Interviewer: The target is Antigen 84 from Pseudoclavibacter: MRHRRFNVRSEDVRTKRFNALKFDGCYDVREVDQFLDQAAAALEGHENGEPDQAQIVTAHEVEAVKFTSRVYERGYSAQEVDVFLEELATALGSYESETGAEGVADA

The starting binder is a nanobody, numbered sequentially along its chain: QVQLVESGGGLVQAGGTLKLSCAASGSIFDIIRMAWYRQAPGKQRELVASIFITGIQVYADSVKGRFTISKDNAENTLYLRMNSLKPEDTAVYYCKAIINVNGKFKGYWGQGTQVTVSS

Computed backbone of the complex, before any changes:
Amino acid sequence: MRHRRFNVRSEDVRTKRFNALKFDGCYDVREVDQFLDQAAAALEGHENGEPDQAQIVTAHEVEAVKFTSRVYERGYSAQEVDVFLEELATALGSYESETGAEGVADA
Amino acid sequence: QVQLVESGGGLVQAGGTLKLSCAASGSIFDIIRMAWYRQAPGKQRELVASIFITGIQVYADSVKGRFTISKDNAENTLYLRMNSLKPEDTAVYYCKAIINVNGKFKGYWGQGTQVTVSS
Repeated sequence: MRHRRFNVRSEDVRTKRFNALKFDGCYDVREVDQFLDQAAAALEGHENGEPDQAQIVTAHEVEAVKFTSRVYERGYSAQEVDVFLEELATALGSYESETGAEGVADA
Repeated sequence: QVQLVESGGGLVQAGGTLKLSCAASGSIFDIIRMAWYRQAPGKQRELVASIFITGIQVYADSVKGRFTISKDNAENTLYLRMNSLKPEDTAVYYCKAIINVNGKFKGYWGQGTQVTVSS
């Protein structure tokens, strides 16, 4: 059972849809979209063995990110985004544990 | 291609303040994120603070409340204001920029600036 847990892949991030809400409990769409584009690229870097690309977003950054809450405009469901961020951080963390690459300089 | 030049490092007593700068040049319009990292002797390079093009900021737990990252977009310069410095903050501080080039993301590093905090 534990080995059957599937990690989020770059394509899953690129195709993820969030419900749009008004008035309460939502995040700025532009901030979420831009962050997830970078996270997808990082996952793709891990999947393809491209260490420079893989390091552009780390699990720590996913765990620590704070998006602007939207009150007067439509935004993505914060609950749905937060759940997905936990899955994303798990996937990134799994790759990083295999390589020990978090924070490694390319210089 | 991006070139990054750090400055502002030096020797300071514990409790002191420093402000680091990182001037970016080259393909600066493709930068989507910048960050400060640091590396103490015998340790791996670690994230200190990151700022995304959206304005989102991320901080390492060890520096929250003491350090502030900011970016001047007109001058393409990244800053790190470090208050309440501790000897454990002693390290070489590196600037990093993430560039989006035709859908490919690349990281570029500066050469680093030394920060030494005496007790």

Designer: All structures and binding outcomes here come from computation, with no experimental measurement behind them.

Interviewer: What does I53Q do in the binder's CDR2?

Designer: Predicted affinity is essentially unchanged. Gln53 hydrogen-bonds to the target's Gln34, but the starting design has no reliable placement to compare it with. The start remains the current lead.

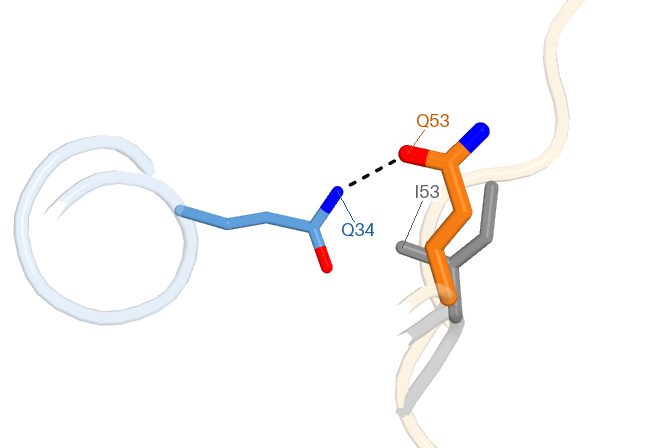
I53Q beside the target's Gln34, with the old side chain gray, the new one orange and target residues blue. Only one of the repeated predictions is pictured each time, with dashes for its possible hydrogen bonds; the text counts only contacts that most of the models share.

Interviewer: What about I56Y, in the same loop?

Designer: It scores below the start. The binding mode is uncertain with either isoleucine or tyrosine, so contacts cannot explain the drop.

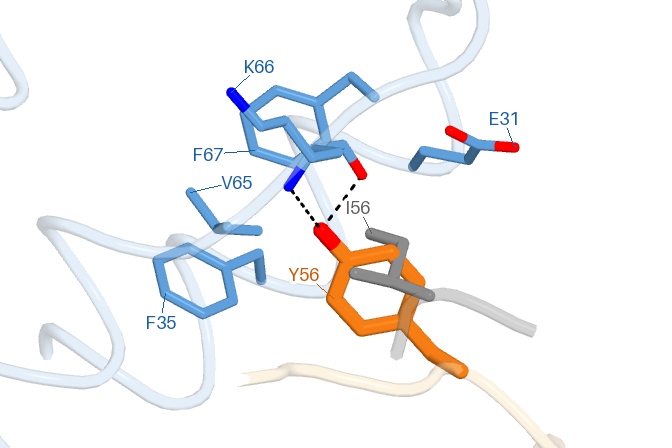
I56Y with the target's Glu31, Phe35, Val65, Lys66 and Phe67.

Interviewer: And T54D, which adds a negative charge to CDR2?

Designer: Predicted affinity decreases. This variant also lacks a dependable pose, so I can't tie the loss to the charge. We keep the start.

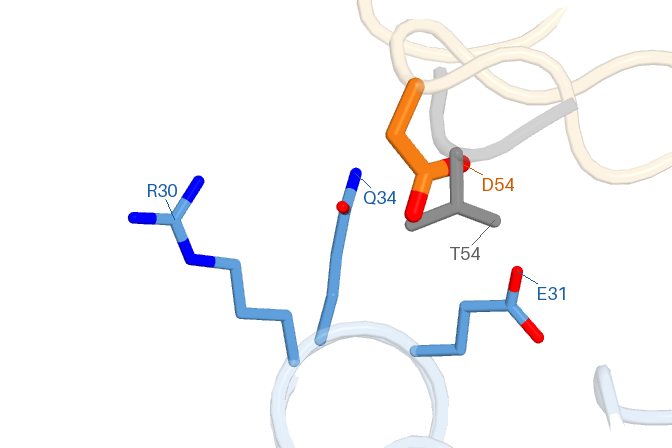
T54D with the target's Arg30, Glu31 and Gln34.

Interviewer: How does I56L+G107V fare?

Designer: It brings a predicted gain and becomes the current lead. There is now a defined pose: the binder's Leu56 packs against the target's Glu31 and Phe67, while Val107 in CDR3 rests on the target's Gln55 and Ile56. Leucine reshapes a hydrophobic side chain, and valine supplies one where glycine had none. Either could help the binder settle, and neither is tested alone.

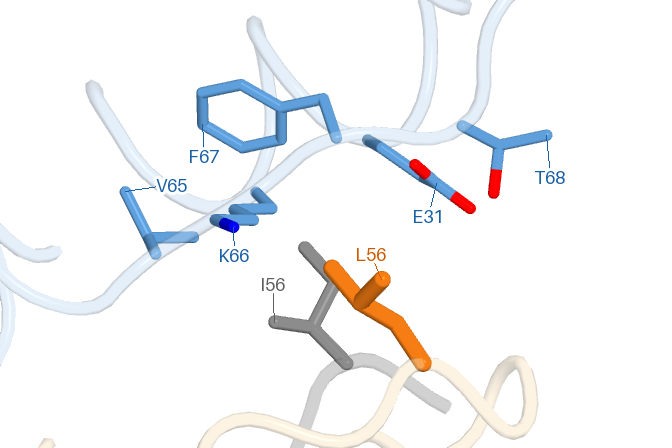
I56L with the target's Glu31, Val65, Lys66, Phe67 and Thr68.

Interviewer: On that background, what comes of I28V+T54N?

Designer: The pair scores below the current lead. Position 28 in CDR1 has no consistent target contact before or after. Thr54 only grazes the target's Glu31 and Gln34, whereas Asn54 hydrogen-bonds to Gln34. A like-charge approach between the binder's Lys64 and the target's Lys66 also disappears. Both changes sound favorable, so the contacts leave this loss unexplained.

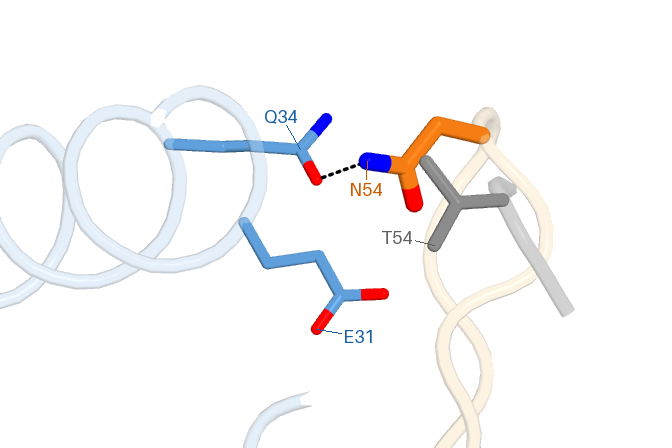
T54N with the target's Glu31 and Gln34.

Interviewer: What happens with I32Q+F105S?

Designer: Predicted affinity decreases. In CDR1, Ile32 packs on the target's Gln38, but glutamine only brushes Gln34 and Gln38. In CDR3, Phe105 covers the target's Asp37, Gln38, Ala41 and Ile56, while serine keeps just a faint contact with Ile56. Swapping hydrophobic side chains for polar ones probably costs packing, though I can't divide the loss between them.

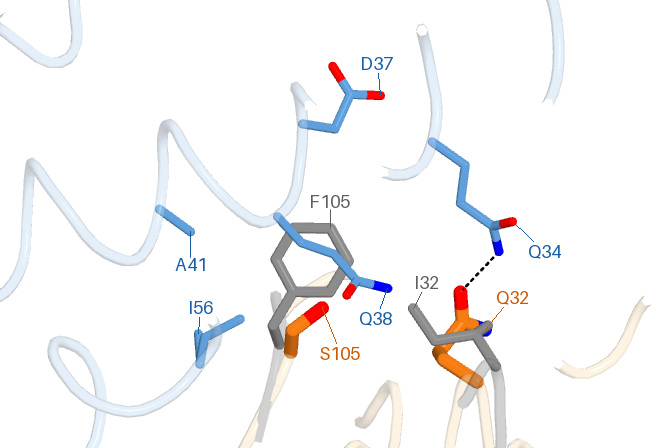
I32Q+F105S with the target's Gln34, Asp37, Gln38, Ala41 and Ile56.

Interviewer: And T54N by itself?

Designer: That is a predicted loss. Threonine's light contacts with the target's Glu31 and Gln34 give way to a light contact with Glu31 only, and the hydrogen bond seen in the double mutant is absent. So T54N is unfavorable even without I28V, although such marginal contacts say little about why.

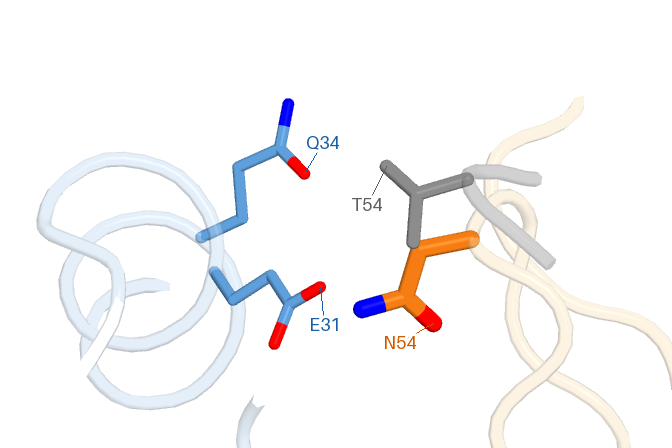
T54N alone, with the target's Glu31 and Gln34.

Interviewer: What about two tyrosines in CDR3, F105Y+V107Y?

Designer: The variant scores below the current lead. Tyr105 retains phenylalanine's packing on the target's Gln38, Ala41 and Ile56 but loses Asp37. Tyr107 packs on the target's Asp52 and Gln55 and hydrogen-bonds to Gln55, giving up valine's contact with Ile56. Elsewhere, the binder's Thr54 gains a hydrogen bond to Gln34, and its Trp109 loses one to Gln55. The new polar contacts may not repay the lost ones.

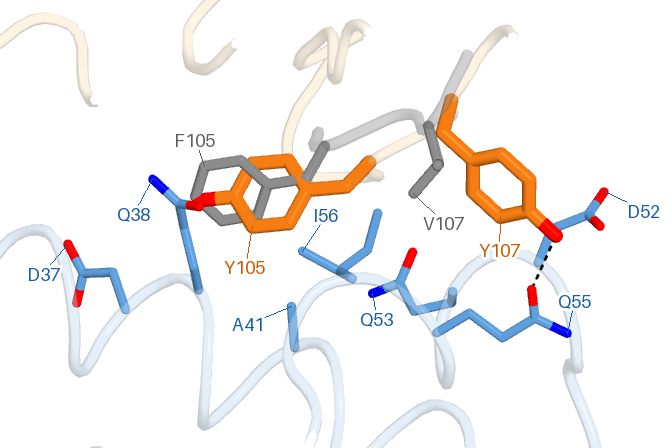
F105Y+V107Y with the target's Asp37, Gln38, Ala41, Asp52, Gln53, Gln55 and Ile56.

Interviewer: What does F105P do?

Designer: Predicted affinity increases sharply, making this the current lead. The pose shifts. Pro105 packs on the target's Gln53 and Ile56, leaving behind phenylalanine's contacts with Asp37, Gln38 and Ala41. The binder's Phe52 now packs on the target's Val57 and its Ile98 on Gln55, while its Lys96 exchanges a hydrogen bond to the Gln55 backbone for one to the side chain. The binder's Ile32 loses its packing on Gln38, and Arg33 its hydrogen bond there.

Proline restricts the backbone while offering a compact nonpolar ring, so I infer that it favors a CDR3 shape that seats the binder better. Smaller size alone seems insufficient, since the serine variant lost ground, though that one also carried I32Q.

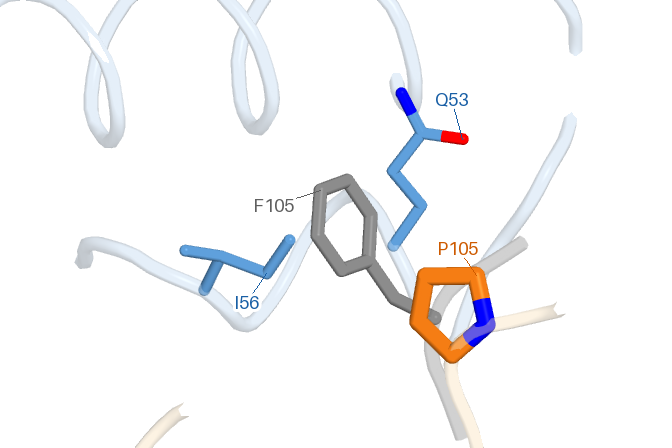
F105P with the target's Gln53 and Ile56, the old binder overlaid on the new pose.

Interviewer: With proline in place, how does I32L do?

Designer: It gives a large predicted loss. Ile32 lightly touches the target's Gln38 and Ile56, leucine grazes only Gln38, and the binder's Phe52 loses its packing on Val57. Those changes look small for such a drop. Isoleucine branches next to the backbone and may help shape CDR1, which would also fit the loss with the glutamine variant, but that is conjecture.

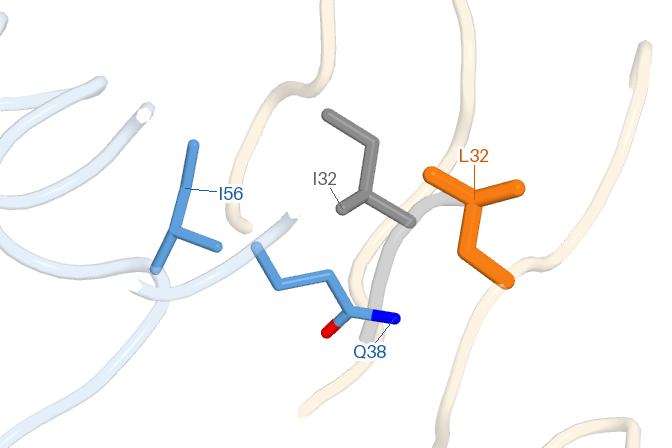
I32L with the target's Gln38 and Ile56.

Interviewer: What is the result of R33A+T54K?

Designer: It scores level with the current lead and isn't carried forward. Arg33 forms a salt bridge with the target's Glu61 and a hydrogen bond to the target's Ile56 backbone, and alanine loses both. Thr54 packs on the target's Arg30 and Gln34, whereas lysine keeps only Gln34. The binder's Ser50 gains packing on Glu61. Either the arginine matters less than its contacts suggest, or the other changes compensate.

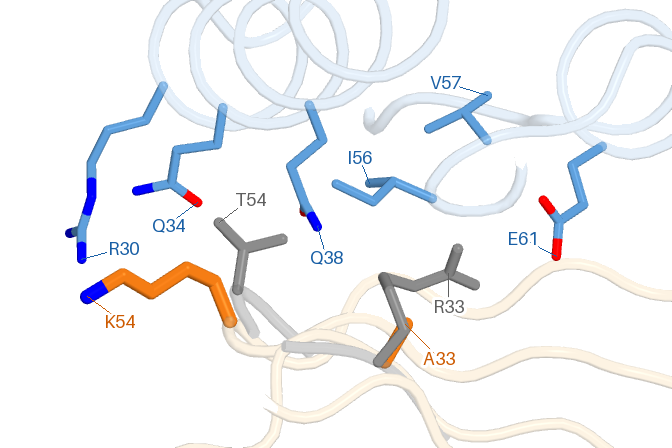
R33A+T54K with the target's Arg30, Gln34, Gln38, Ile56, Val57 and Glu61.

Interviewer: And F52W+K106H, across CDR2 and CDR3?

Designer: Predicted affinity decreases steeply. Phe52 sits against the target's hydrophobic Phe35 and Val57. Tryptophan keeps Phe35 but leaves Val57, spreading onto Gln34, Gln38 and Glu61 and hydrogen-bonding to Glu61. His106 loses lysine's faint contact with the target's Asp52.

Other binder residues rearrange too: Ile53 and Thr54 gain packing on Gln34 and Glu31 respectively, Leu56 comes off Val65, Val58 comes off Glu61, and Lys96 returns to bonding the Gln55 backbone. I suspect the larger ring disturbs the fit of CDR2, but K106H may contribute.

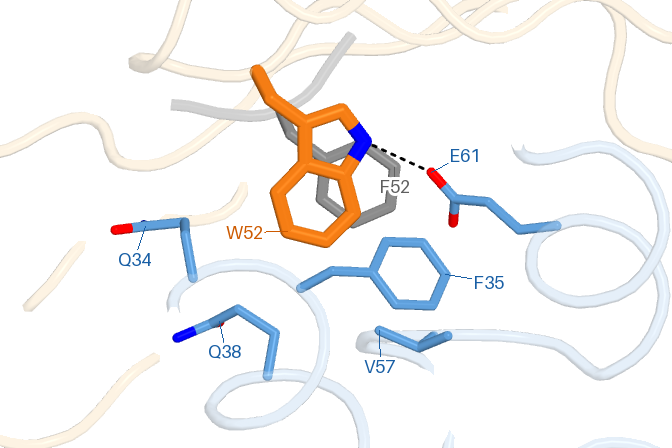
F52W with the target's Gln34, Phe35, Gln38, Val57 and Glu61.

Interviewer: Does V101I in CDR3 make a difference?

Designer: Predicted affinity holds steady. Neither side chain makes a lasting target contact. The binder's Trp109 picks up packing on the target's Val104, without evident benefit, and Val101 stays.

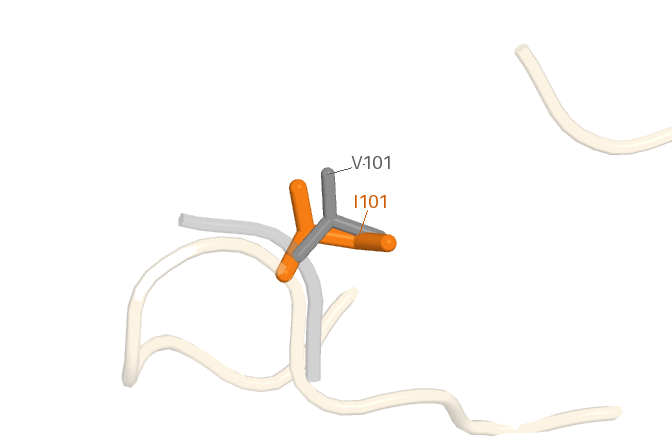
V101I, with no target residue near enough to draw.

Interviewer: What about its neighbor, with N102R?

Designer: There is no appreciable predicted gain or loss. Like asparagine, arginine finds no regular partner on the target, which probably explains why the added charge does so little. The current lead stands.

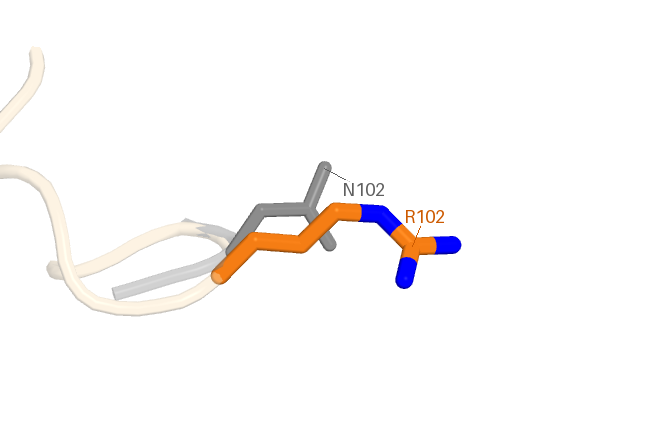
N102R, with no target residue within drawing range.

Interviewer: How does K96R, also in CDR3, compare?

Designer: It scores about the same, so lysine stays. Lys96 packs on and hydrogen-bonds to the target's Gln55, while arginine only skims it, and the binder's Thr54 gains packing on Glu31. That particular hydrogen bond appears dispensable, at least when a long, positive side chain remains.

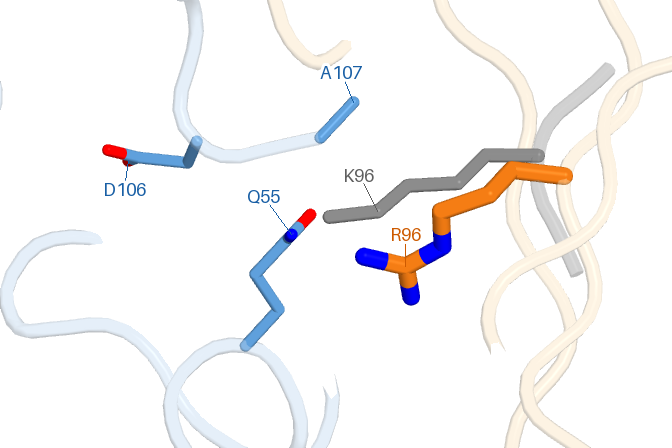
K96R with the target's Gln55, Asp106 and Ala107.

Interviewer: And the same exchange at K106R?

Designer: Predicted affinity hardly moves, and the mutation isn't kept. Both side chains just reach the target's Asp52. The binder's Phe52 loses its packing on Val57 here too, so losing that contact is unlikely to explain the large drops in other variants by itself.

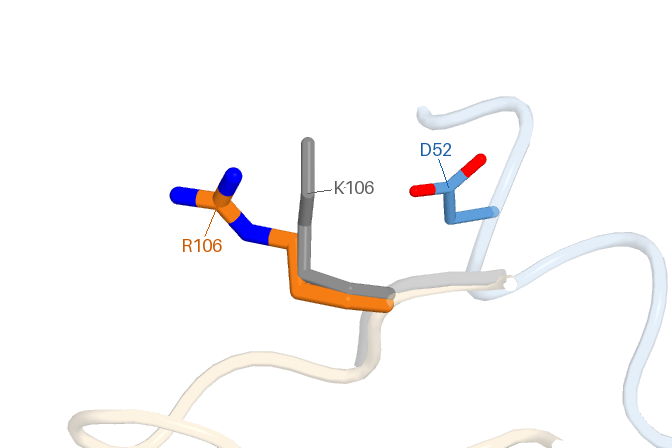
K106R with the target's Asp52.

Interviewer: What does F52Y+K96V give?

Designer: It scores far below the current lead. Tyr52 keeps the target's Phe35 but trades Val57 for Gln34, Gln38 and a hydrogen bond to Glu61, much as tryptophan does. Val96 loses lysine's hold on the target's Gln55. The binder's Ile32 and Arg33 regain their Gln38 contacts, and Pro105 moves from Gln53 to Ala41. Ile98 loses its packing on Gln55, and Val107 its backbone hydrogen bond to the target's Asp52.

This resembles a partial return to the arrangement before F105P. A larger ring with a polar group may pull the binder out of place, but the shorter side chain at 96 could also be responsible.

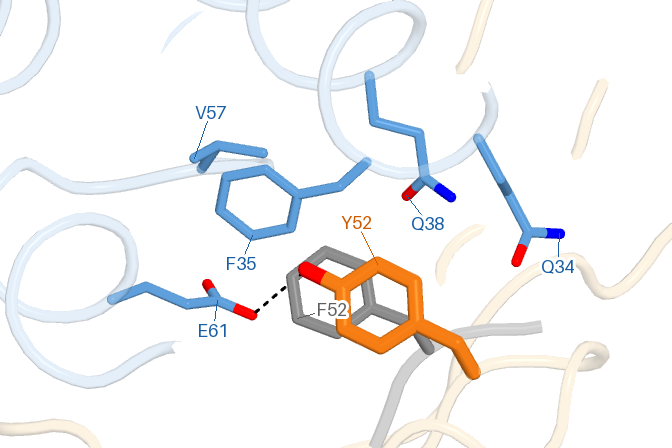
F52Y with the target's Gln34, Phe35, Gln38, Val57 and Glu61.

Interviewer: Which design comes out best overall?

Designer: The one carrying I56L+F105P+G107V. It scores far above the start, with moderate confidence in its predicted interface.

Its sequence is: QVQLVESGGGLVQAGGTLKLSCAASGSIFDIIRMAWYRQAPGKQRELVASIFITGLQVYADSVKGRFTISKDNAENTLYLRMNSLKPEDTAVYYCKAIINVNGKPKVYWGQGTQVTVSS

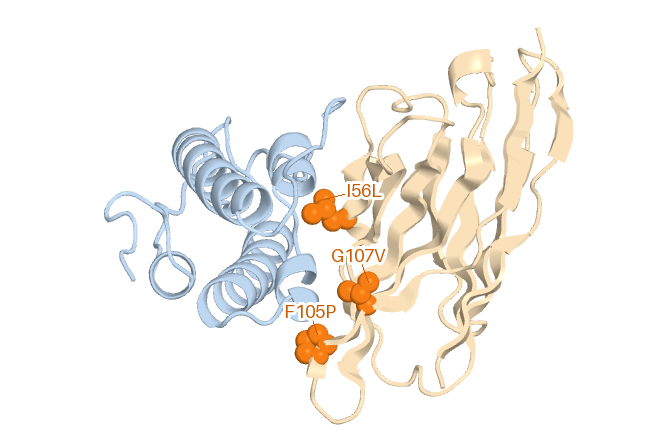
The final complex, with the target pale blue, the binder pale orange and the side chains that differ from the start as orange spheres.

Interviewer: So what does this target want from a binder?

Designer: The predictions favor compact, largely nonpolar packing in two areas. In CDR3, the binder's Ile98, Pro105 and Val107 together cover the target's Asp52, Gln53, Gln55 and Ile56, with Val107 bonding to Asp52 through its backbone. Proline at 105 is the clearest single predicted gain. In CDR2, Phe52 meets the target's Phe35 and Val57, Leu56 meets Val65 and Phe67, and Val58 lies on Glu61, Ala64 and Val65. The framework's Leu47 adds packing on the target's His60.

Polar contacts complete the modelled site: the binder's Arg33 and Ser50 engage Glu61, and Lys96 engages Gln55. Arginine is tolerated at 96, and Arg33 can go when T54K accompanies the change. Substitutions at 101 and 102, away from the target, offer no predicted benefit.

The predictions also favor keeping isoleucine at the binder's position 32 and avoiding aspartate or asparagine at 54. They argue against tyrosine at 56 and, on evidence from paired mutations only, against larger rings at 52 or tyrosines at 105 and 107. Several lower-scoring variants gain hydrogen bonds, so preserving the overall fit appears to matter more than adding a polar contact.